The surface covered by this nanobody lay along a helical face of its target and an adjoining strand, mixing charged side chains with patches of hydrophobic ones. The target was a DUF503 domain-containing protein from Coprothermobacter.

Target sequence: MFVGSLRLKLLINGSRTLKDKRQVVRSILDTVRSRRNVAAAEVGSLDNTSVAELGFATVNGQMNKVRESVDWIVNFIQDNYDLEILEQEITVY

Starting nanobody: QVQLQESGGGLVQPGGSLRLSCSASGSLSSFNVLGWYRQALGKQRELVANIYSRGVTLYIDSVKGRFTISRDNAKNMVYLQMNSLKPEDTAVYFCNAAYFDYDDPDTYYDYWGQGTQVTVSS

A model of the two together, with the target as the first chain:
Amino acid sequence: MFVGSLRLKLLINGSRTLKDKRQVVRSILDTVRSRRNVAAAEVGSLDNTSVAELGFATVNGQMNKVRESVDWIVNFIQDNYDLEILEQEITVY
Amino acid sequence: QVQLQESGGGLVQPGGSLRLSCSASGSLSSFNVLGWYRQALGKQRELVANIYSRGVTLYIDSVKGRFTISRDNAKNMVYLQMNSLKPEDTAVYFCNAAYFDYDDPDTYYDYWGQGTQVTVSS
């Protein structure tokens, strides 16, 4: 059994209201959950209008499936959203 | 086919620095993720740091602020600058390059180097 865990603190460029942030966060979480076997949630900075903390977790019988999911999430967020990663925690074992 | 080779390991005192290099026999620009892993004696191989194709870097908590991953695509090189080294950083360090397809989660290929030993001892 192999486990992947990822926590990202994101600065969402151009977000000025909670509505702006919620739209981006929902898009990220819904897409990740639909495209990979990953549990995903906003886990911090809930009242901040431009900063979101997202948590992701996945389990698989194959290490490379865990690695793929975690790596996919990072590249997907970078490639499809105008944001900066301010802090991160990653574990793959 | 890409072959990876690490260099720059060695013996160093606590608080010291080393720079690991990873040379590739081909272009690194097509890989989505380049990274360093380490394996201490009697332990499983663990991620140390990744650098993604758009330049984001991710580190495990125990090395944040001390280690810096970087890449030079023109030279097909990946680096790991290790500062403020501690005895718990002692391990064999492996370079890794990985490719995946956004639309096919079964398409995940990686390449590993042979490893370079880092020993931090007083």
């Amino acid at each position: 059994m192999f486990v992947g865990s990822l926590r990202l603190k994101l600065l969402i460029n151009g977000s000025r209201t909670l509505k702006d942030k919620r739209q981006v966060v929902r898009s990220i979480l819904d897409t990740v959950r639909s495209r990979r076997n990953v549990a995903a949630a906003e886990v911090g900075s809930l009242d901040n209008t431009s900063v979101a903390e997202l948590g992701f977790a996945t389990v698989n019988g194959q290490m490379n499936k865990v690695r793929e999911s975690v790596d996919w999430i990072v590249n997907f967020i970078q490639d499809n959203y105008d944001l900066e990663i301010l802090e991160q925690e990653i574990t793959v074992y | 086919q890409v072959q990876l080779q690490e260099s720059g390991g060695g013996l160093v005192q606590p608080g010291g620095s080393l720079r690991l290099s990873c040379s590739a026999s081909g272009s690194l620009s097509s890989f989505n993720v380049l990274g360093w892993y380490r394996q201490a004696l009697g332990k499983q191989r663990e991620l140390v740091a990744n650098i993604y194709s758009r330049g984001v870097t991710l580190y495990i908590d125990s090395v944040k602020g001390r280690f810096t991953i970087s890449r030079d695509n023109a030279k097909n090189m990946v680096y790991l600058q290790m500062n403020s080294l501690k005895p718990e950083d002692t391990a064999v360090y492996f370079c890794n390059a990985a490719y995946f397809d956004y639309d096919d989660p079964d398409t995940y290929y990686d390449y590993w180097g042979q490893g370079t030993q880092v020993t931090v001892s007083s």

Nothing here was measured in the laboratory: structures and binding effects alike were computational predictions. Residues are numbered sequentially along each chain, without an antibody numbering scheme.

At the outset, the binder's CDR3 lay over the target's helical stretch from Asn64 to Asp79, while CDR2 reached across to the strand bearing Gln88 and Ile90. Each mutant was made from the current lead, initially the starting nanobody, and compared with it.

With tyrosine 108 changed to histidine, the complex was predicted to form far less readily. In CDR3, the tyrosine had rested against the target's Asn64, Arg67 and Glu68 and hydrogen-bonded to Asp71. Histidine kept only the contact with Glu68, and the binder's Asn96 lost its bond to Arg67. New hydrogen bonds from CDR2 apparently did not compensate.

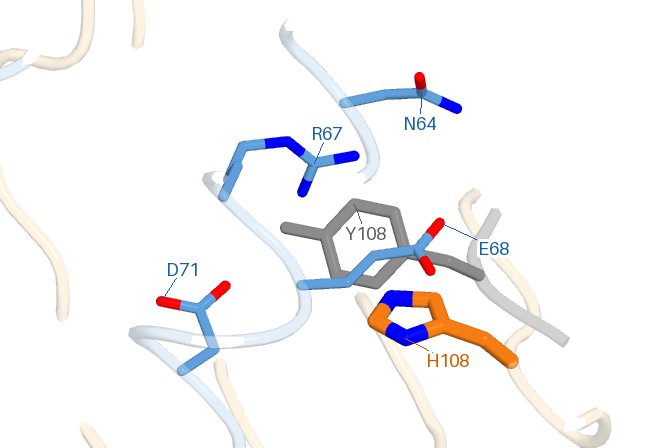
Tyrosine 108 to histidine near target Asn64, Arg67, Glu68 and Asp71, with the old side chain gray, the new one orange and target residues blue. These views use one predicted model apiece and draw its polar contacts as dashes; some don't hold up in repeat predictions, and the text doesn't count them.

The pairing of valine 33 to threonine and valine 56 to serine was a large predicted regression from the current lead. In CDR1, Thr33 stayed against the target's Asp71 and added a hydrogen bond to Asn75. In CDR2, Ser56 traded packing on the target's Gln78 and Ile85 for a hydrogen bond to Gln78, while the binder's Tyr52 let go of Asp71. Both substitutions made a nonpolar site polar, but their effects could not be separated here.

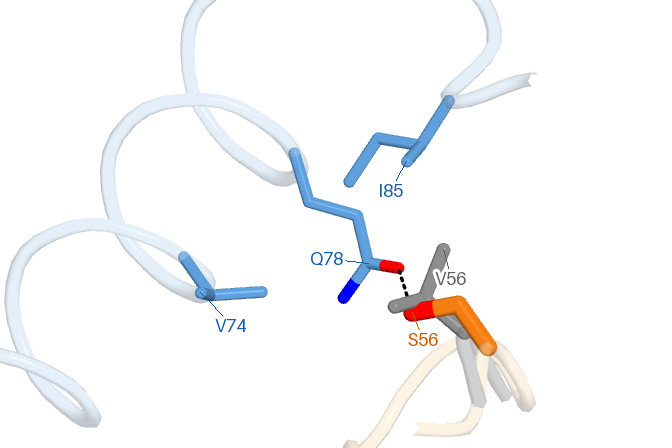
Valine 56 to serine, with target Val74, Gln78 and Ile85.

There was reason to expect that phenylalanine 100 to arginine made binding much weaker. This CDR3 ring had lain against the target's Asp71, Trp72 and Asn75. Arginine formed a salt bridge with Asp71 but left the other two and brought its positive charge close to the target's Arg67. Salt bridges to the target's Arg35 and Lys65 also disappeared, so the new one probably came at too high a price.

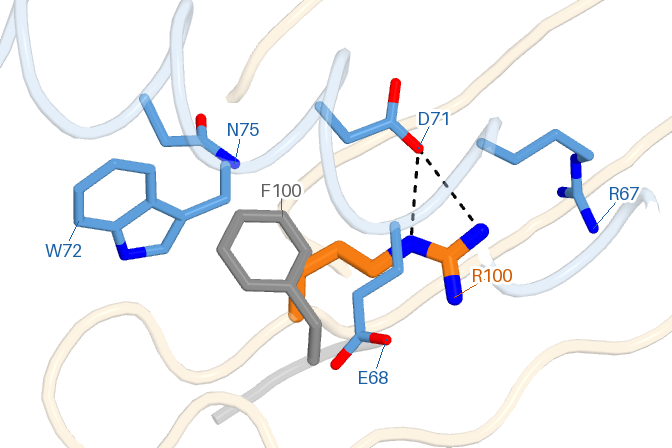
Phenylalanine 100 to arginine, with target Arg67, Glu68, Asp71, Trp72 and Asn75.

After tyrosine 102 to methionine, the binder showed a gain in predicted affinity, and this mutant became the current lead. Methionine preserved this CDR3 position's packing on the target's Trp72, Asn75 and Phe76, though hydrogen bonds to Arg35, Asn75 and Asp79 were lost. The binder's Tyr108 also gained a bond to Arg67. A flexible, nonpolar chain may have fitted this partly aromatic patch more comfortably than a rigid ring.

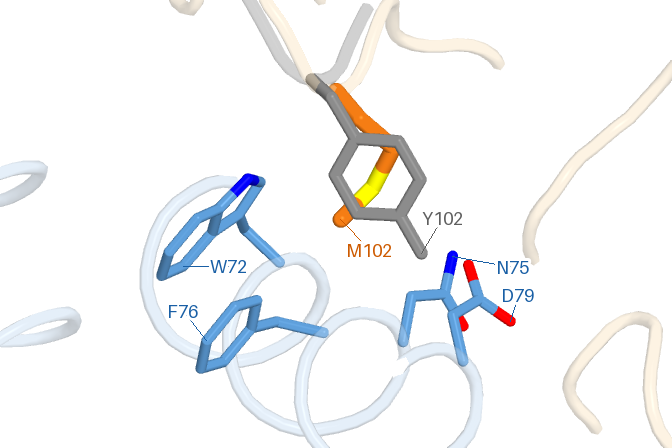
Tyrosine 102 to methionine, with target Trp72, Asn75, Phe76 and Asp79.

All told, the tyrosine 108 to valine mutant was predicted to bind far more weakly. The tyrosine had been touching the target's Asn64, Arg67, Glu68 and Asp71. With valine, the binder could not be placed reliably on the target, so there were no new contacts from which to read a cause.

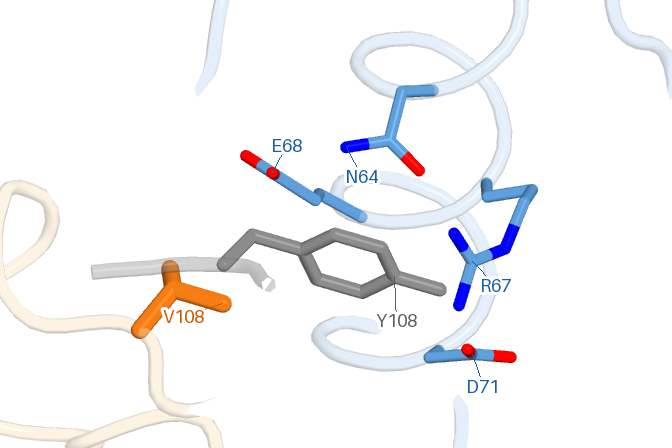
Tyrosine 108 to valine, with target Asn64, Arg67, Glu68 and Asp71.

Asparagine 32 to aspartate appeared inconsequential for predicted binding and was not kept. Either side chain at this CDR1 position only grazed the target's Asn75, which may explain why the added charge mattered little. Elsewhere, the binder's Met102 lost some contacts while other residues gained some.

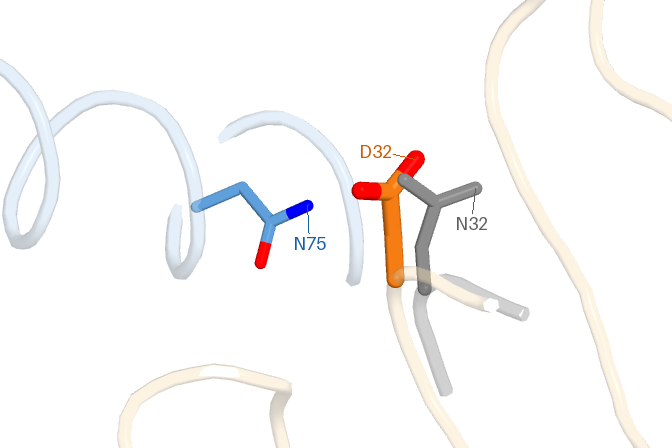
Asparagine 32 to aspartate, with target Asn75.

With valine 56 changed to leucine and proline 105 to serine, the modelled complex formed more readily, and both substitutions entered the current lead. Leucine lay against the target's Gln78 and Ile85, as valine had, and its longer nonpolar chain may have filled that space better. In CDR3, serine, like proline, merely brushed the target's Arg36 and Glu68. The contacts showed no clear cause, and neither substitution could be credited alone.

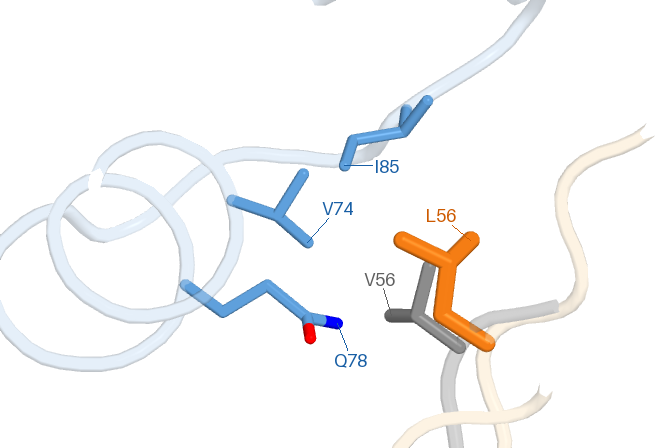
Valine 56 to leucine, with target Val74, Gln78 and Ile85.

Threonine 57 to glycine brought essentially no predicted change from the current lead and was set aside. This CDR2 residue went from slight contact with the target's Gln88 to a backbone hydrogen bond with it. Meanwhile the binder's Leu56 slipped off Ile85 and its Lys64 stopped packing on Gln88, perhaps cancelling any benefit.

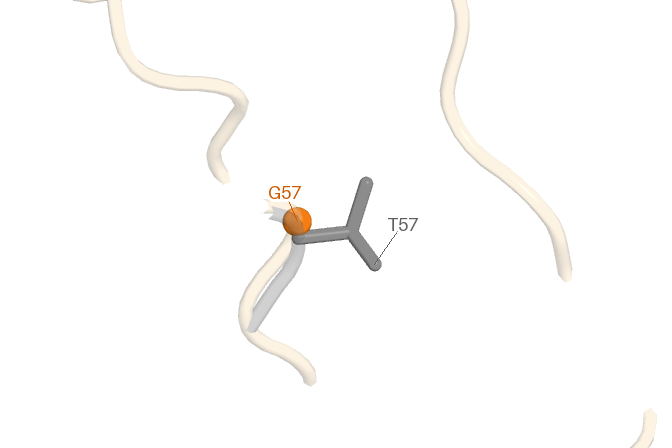
Threonine 57 to glycine, with no target residue near enough to be drawn.

Aspartate 106 to phenylalanine was expected to make binding weaker. The CDR3 aspartate had only a marginal contact with the target's Lys65 in the current lead, though it had formed a salt bridge there at the start. Phenylalanine found no lasting partner. The likely cost was exchanging a complementary charge for an exposed hydrophobic ring.

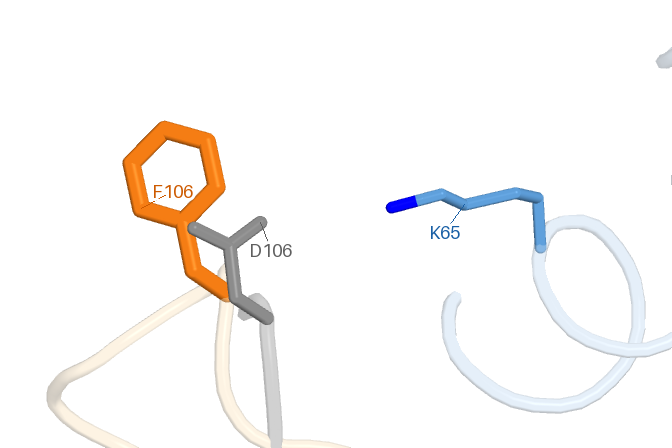
Aspartate 106 to phenylalanine, with target Lys65.

After tyrosine 59 to tryptophan together with phenylalanine 100 to histidine, predicted affinity was about level with the current lead, which stayed in place. In CDR2, Trp59 retained the backbone hydrogen bond to the target's Gln88. His100 kept the contact with the target's Trp72, left Asp71 and Asn75, and hydrogen-bonded to Arg36 and the backbone of Glu68. A level result could have meant two neutral substitutions or two opposing ones.

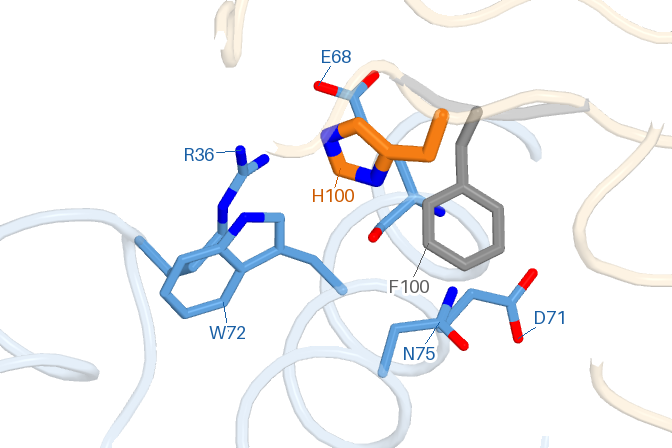
Phenylalanine 100 to histidine, with target Arg36, Glu68, Asp71, Trp72 and Asn75.

Taken alone, phenylalanine 100 to histidine gave a mutant predicted to bind more weakly. Histidine now lay against the target's Glu68, Asp71 and Trp72 but missed Asn75, and the binder's Tyr108 lost its bond to Asp71. The smaller, more polar ring seemed a poorer cover for this part of the helix.

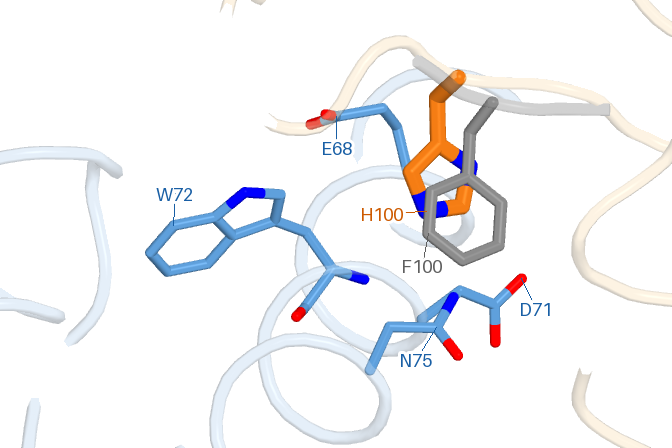
Phenylalanine 100 to histidine, with target Glu68, Asp71, Trp72 and Asn75.

Tyrosine 59 to histidine with tyrosine 108 to phenylalanine appeared to make little difference to computed binding, and neither was kept. His59 lost the backbone bond to the target's Gln88. Phe108 preserved the packing on the target's Asn64, Arg67 and Glu68 but, lacking a hydroxyl, made no hydrogen bonds to Arg67 or Asp71. Those bonds seemed dispensable, at least in this pairing, where the binder's Asn50 picked up one to Asp71.

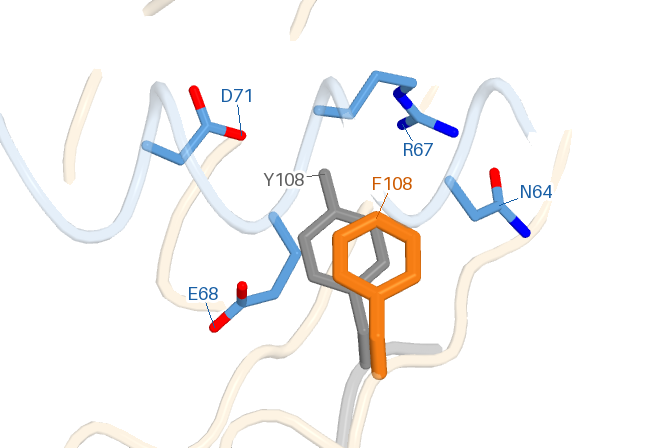
Tyrosine 108 to phenylalanine, with target Asn64, Arg67, Glu68 and Asp71.

With valine 33 changed to leucine, the complex was predicted to form much less readily. Valine had scarcely reached the target's Asp71, whereas leucine pressed against it. The binder's Phe100 came away from Trp72 and its Leu56 from Ile85, suggesting that extra bulk here disturbed the seating of the other loops.

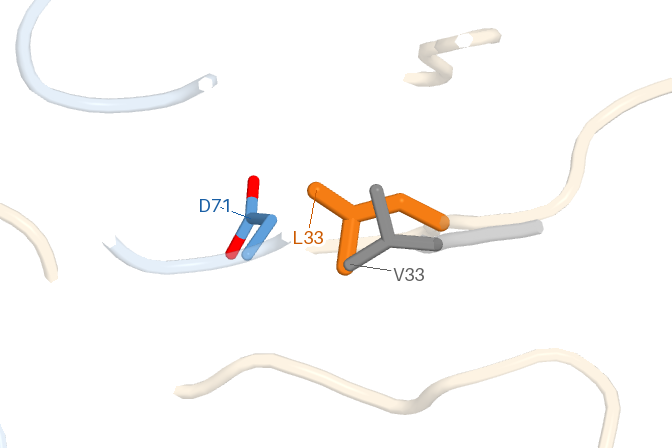
Valine 33 to leucine, with target Asp71.

Tyrosine 59 to tryptophan, by itself, was a predicted improvement and was carried into the current lead. Tryptophan kept the backbone hydrogen bond to the target's Gln88 and also packed against that residue, while the binder's Lys64 withdrew from it. The broader ring plausibly covered the strand better. This gain may have offset the cost of His100 in the earlier pair.

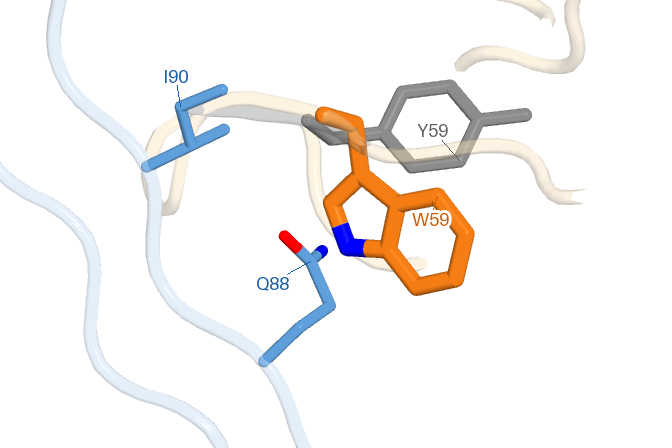
Tyrosine 59 to tryptophan, with target Gln88 and Ile90.

There was reason to expect much weaker binding from valine 33 to threonine alone. Threonine packed on the target's Asp71 and hydrogen-bonded to it, but the binder's Tyr108 lost its own bond to Asp71, Phe100 left Asn75, and Asp106 lost its salt bridge to Lys65. As with leucine, closer engagement of Asp71 from here seemed to unsettle contacts elsewhere.

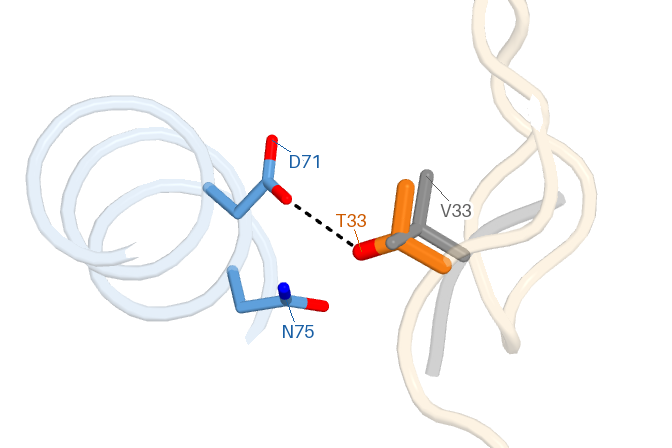
Valine 33 to threonine, with target Asp71 and Asn75.

After leucine 56 to serine, the binder showed a loss in predicted affinity. Serine again replaced packing on the target's Gln78 and Ile85 with a hydrogen bond to Gln78, and the binder's Leu58 again lost Val74. This suggested that nonpolar coverage was worth more here than a polar bond.

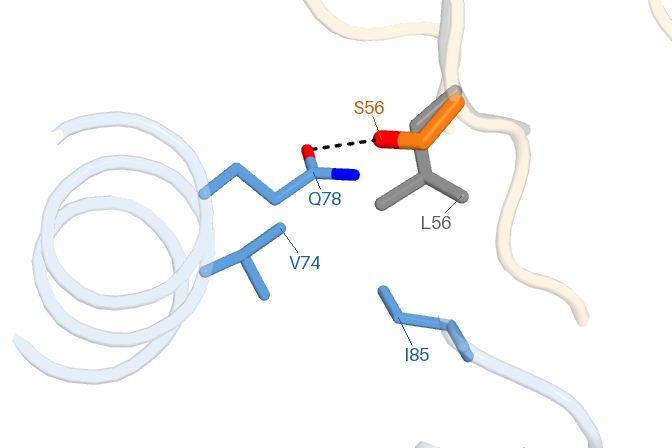
Leucine 56 to serine, with target Val74, Gln78 and Ile85.

All told, the tyrosine 108 to isoleucine mutant was predicted to bind about as well as the current lead, and it was not adopted. Isoleucine held none of the tyrosine's contacts with the target's Asn64, Arg67, Glu68 and Asp71. The binder's framework residues Gln44 and Arg45 gained contacts with the target's Phe2 and Met63, respectively. These may have compensated, but the contacts did not really explain why isoleucine was tolerated when valine, in an earlier lead, was not.

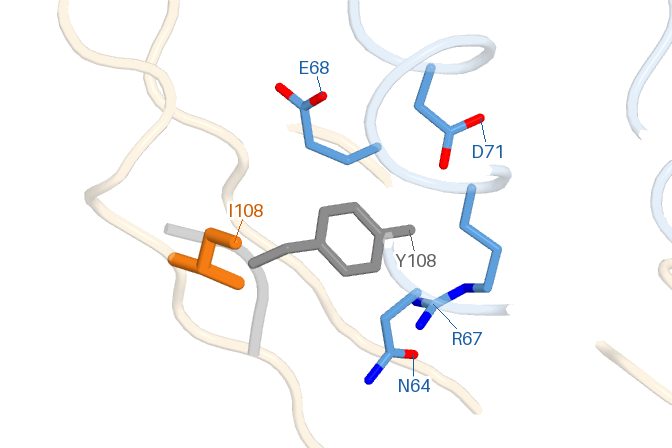
Tyrosine 108 to isoleucine, with target Asn64, Arg67, Glu68 and Asp71.

Phenylalanine 100 to arginine, made in this later lead, appeared detrimental to predicted binding. Arginine again formed a salt bridge with the target's Asp71, adding a hydrogen bond to Asn64, but it abandoned Trp72 and Asn75 and sat near the like charge of Arg67. The binder's Asp106 and Tyr108 lost contacts too, pointing once more to a poor trade for the ring.

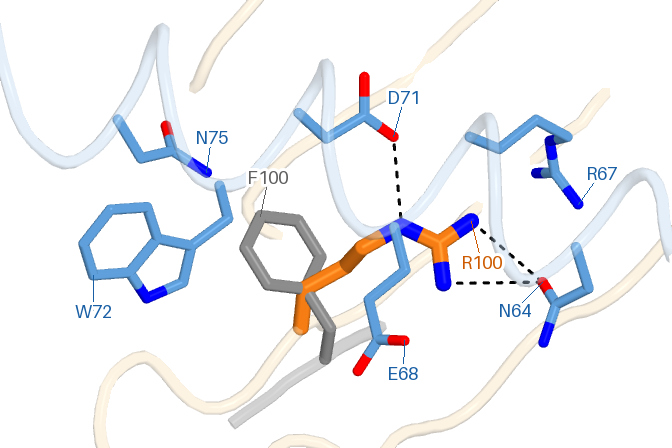
Phenylalanine 100 to arginine, with target Asn64, Arg67, Glu68, Asp71, Trp72 and Asn75.

The best design overall carried four substitutions: valine 56 to leucine, tyrosine 59 to tryptophan, tyrosine 102 to methionine and proline 105 to serine. Its predicted binding was far better than that of the starting nanobody, and its interface was modelled with confidence.

Final nanobody: QVQLQESGGGLVQPGGSLRLSCSASGSLSSFNVLGWYRQALGKQRELVANIYSRGLTLWIDSVKGRFTISRDNAKNMVYLQMNSLKPEDTAVYFCNAAYFDMDDSDTYYDYWGQGTQVTVSS

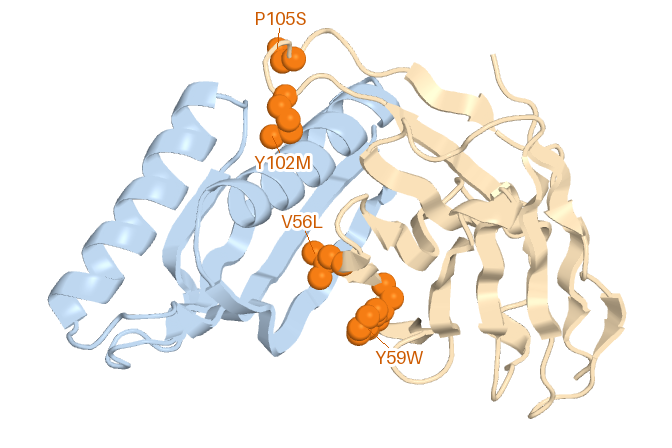
The whole final complex, with the target pale blue, the binder pale orange and the side chains that differ from the start as orange spheres.

What the predictions favored against this target was nonpolar coverage of the helix and strand, alongside a set of polar anchors. On the helix, that meant binder Phe100 and Met102 around the target's Trp72, Asn75 and Phe76. Toward the strand, it meant a nonpolar residue such as leucine at 56 against Ile85, and tryptophan at 59 against Gln88. The binder's Leu47 and Leu58, never varied, covered the target's Ile90.

Among the polar anchors, the target's Arg67 was held by binder Tyr37, Asn96 and Asp110, its Asp71 by Asn50, Tyr52 and Tyr108, its Asp79 by Arg54, and its Lys65 by Asp106. Of those binder positions, only 106 and 108 were varied. Aspartate was preferred to phenylalanine at 106. Tyrosine remained a sound choice at 108, although isoleucine was tolerated, as was phenylalanine in a double mutant.

The predictions favored keeping valine at 33, and argued against serine at 56, arginine or histidine at 100, and histidine or valine at 108. Above all, they warned against giving up good packing for one new hydrogen bond or salt bridge.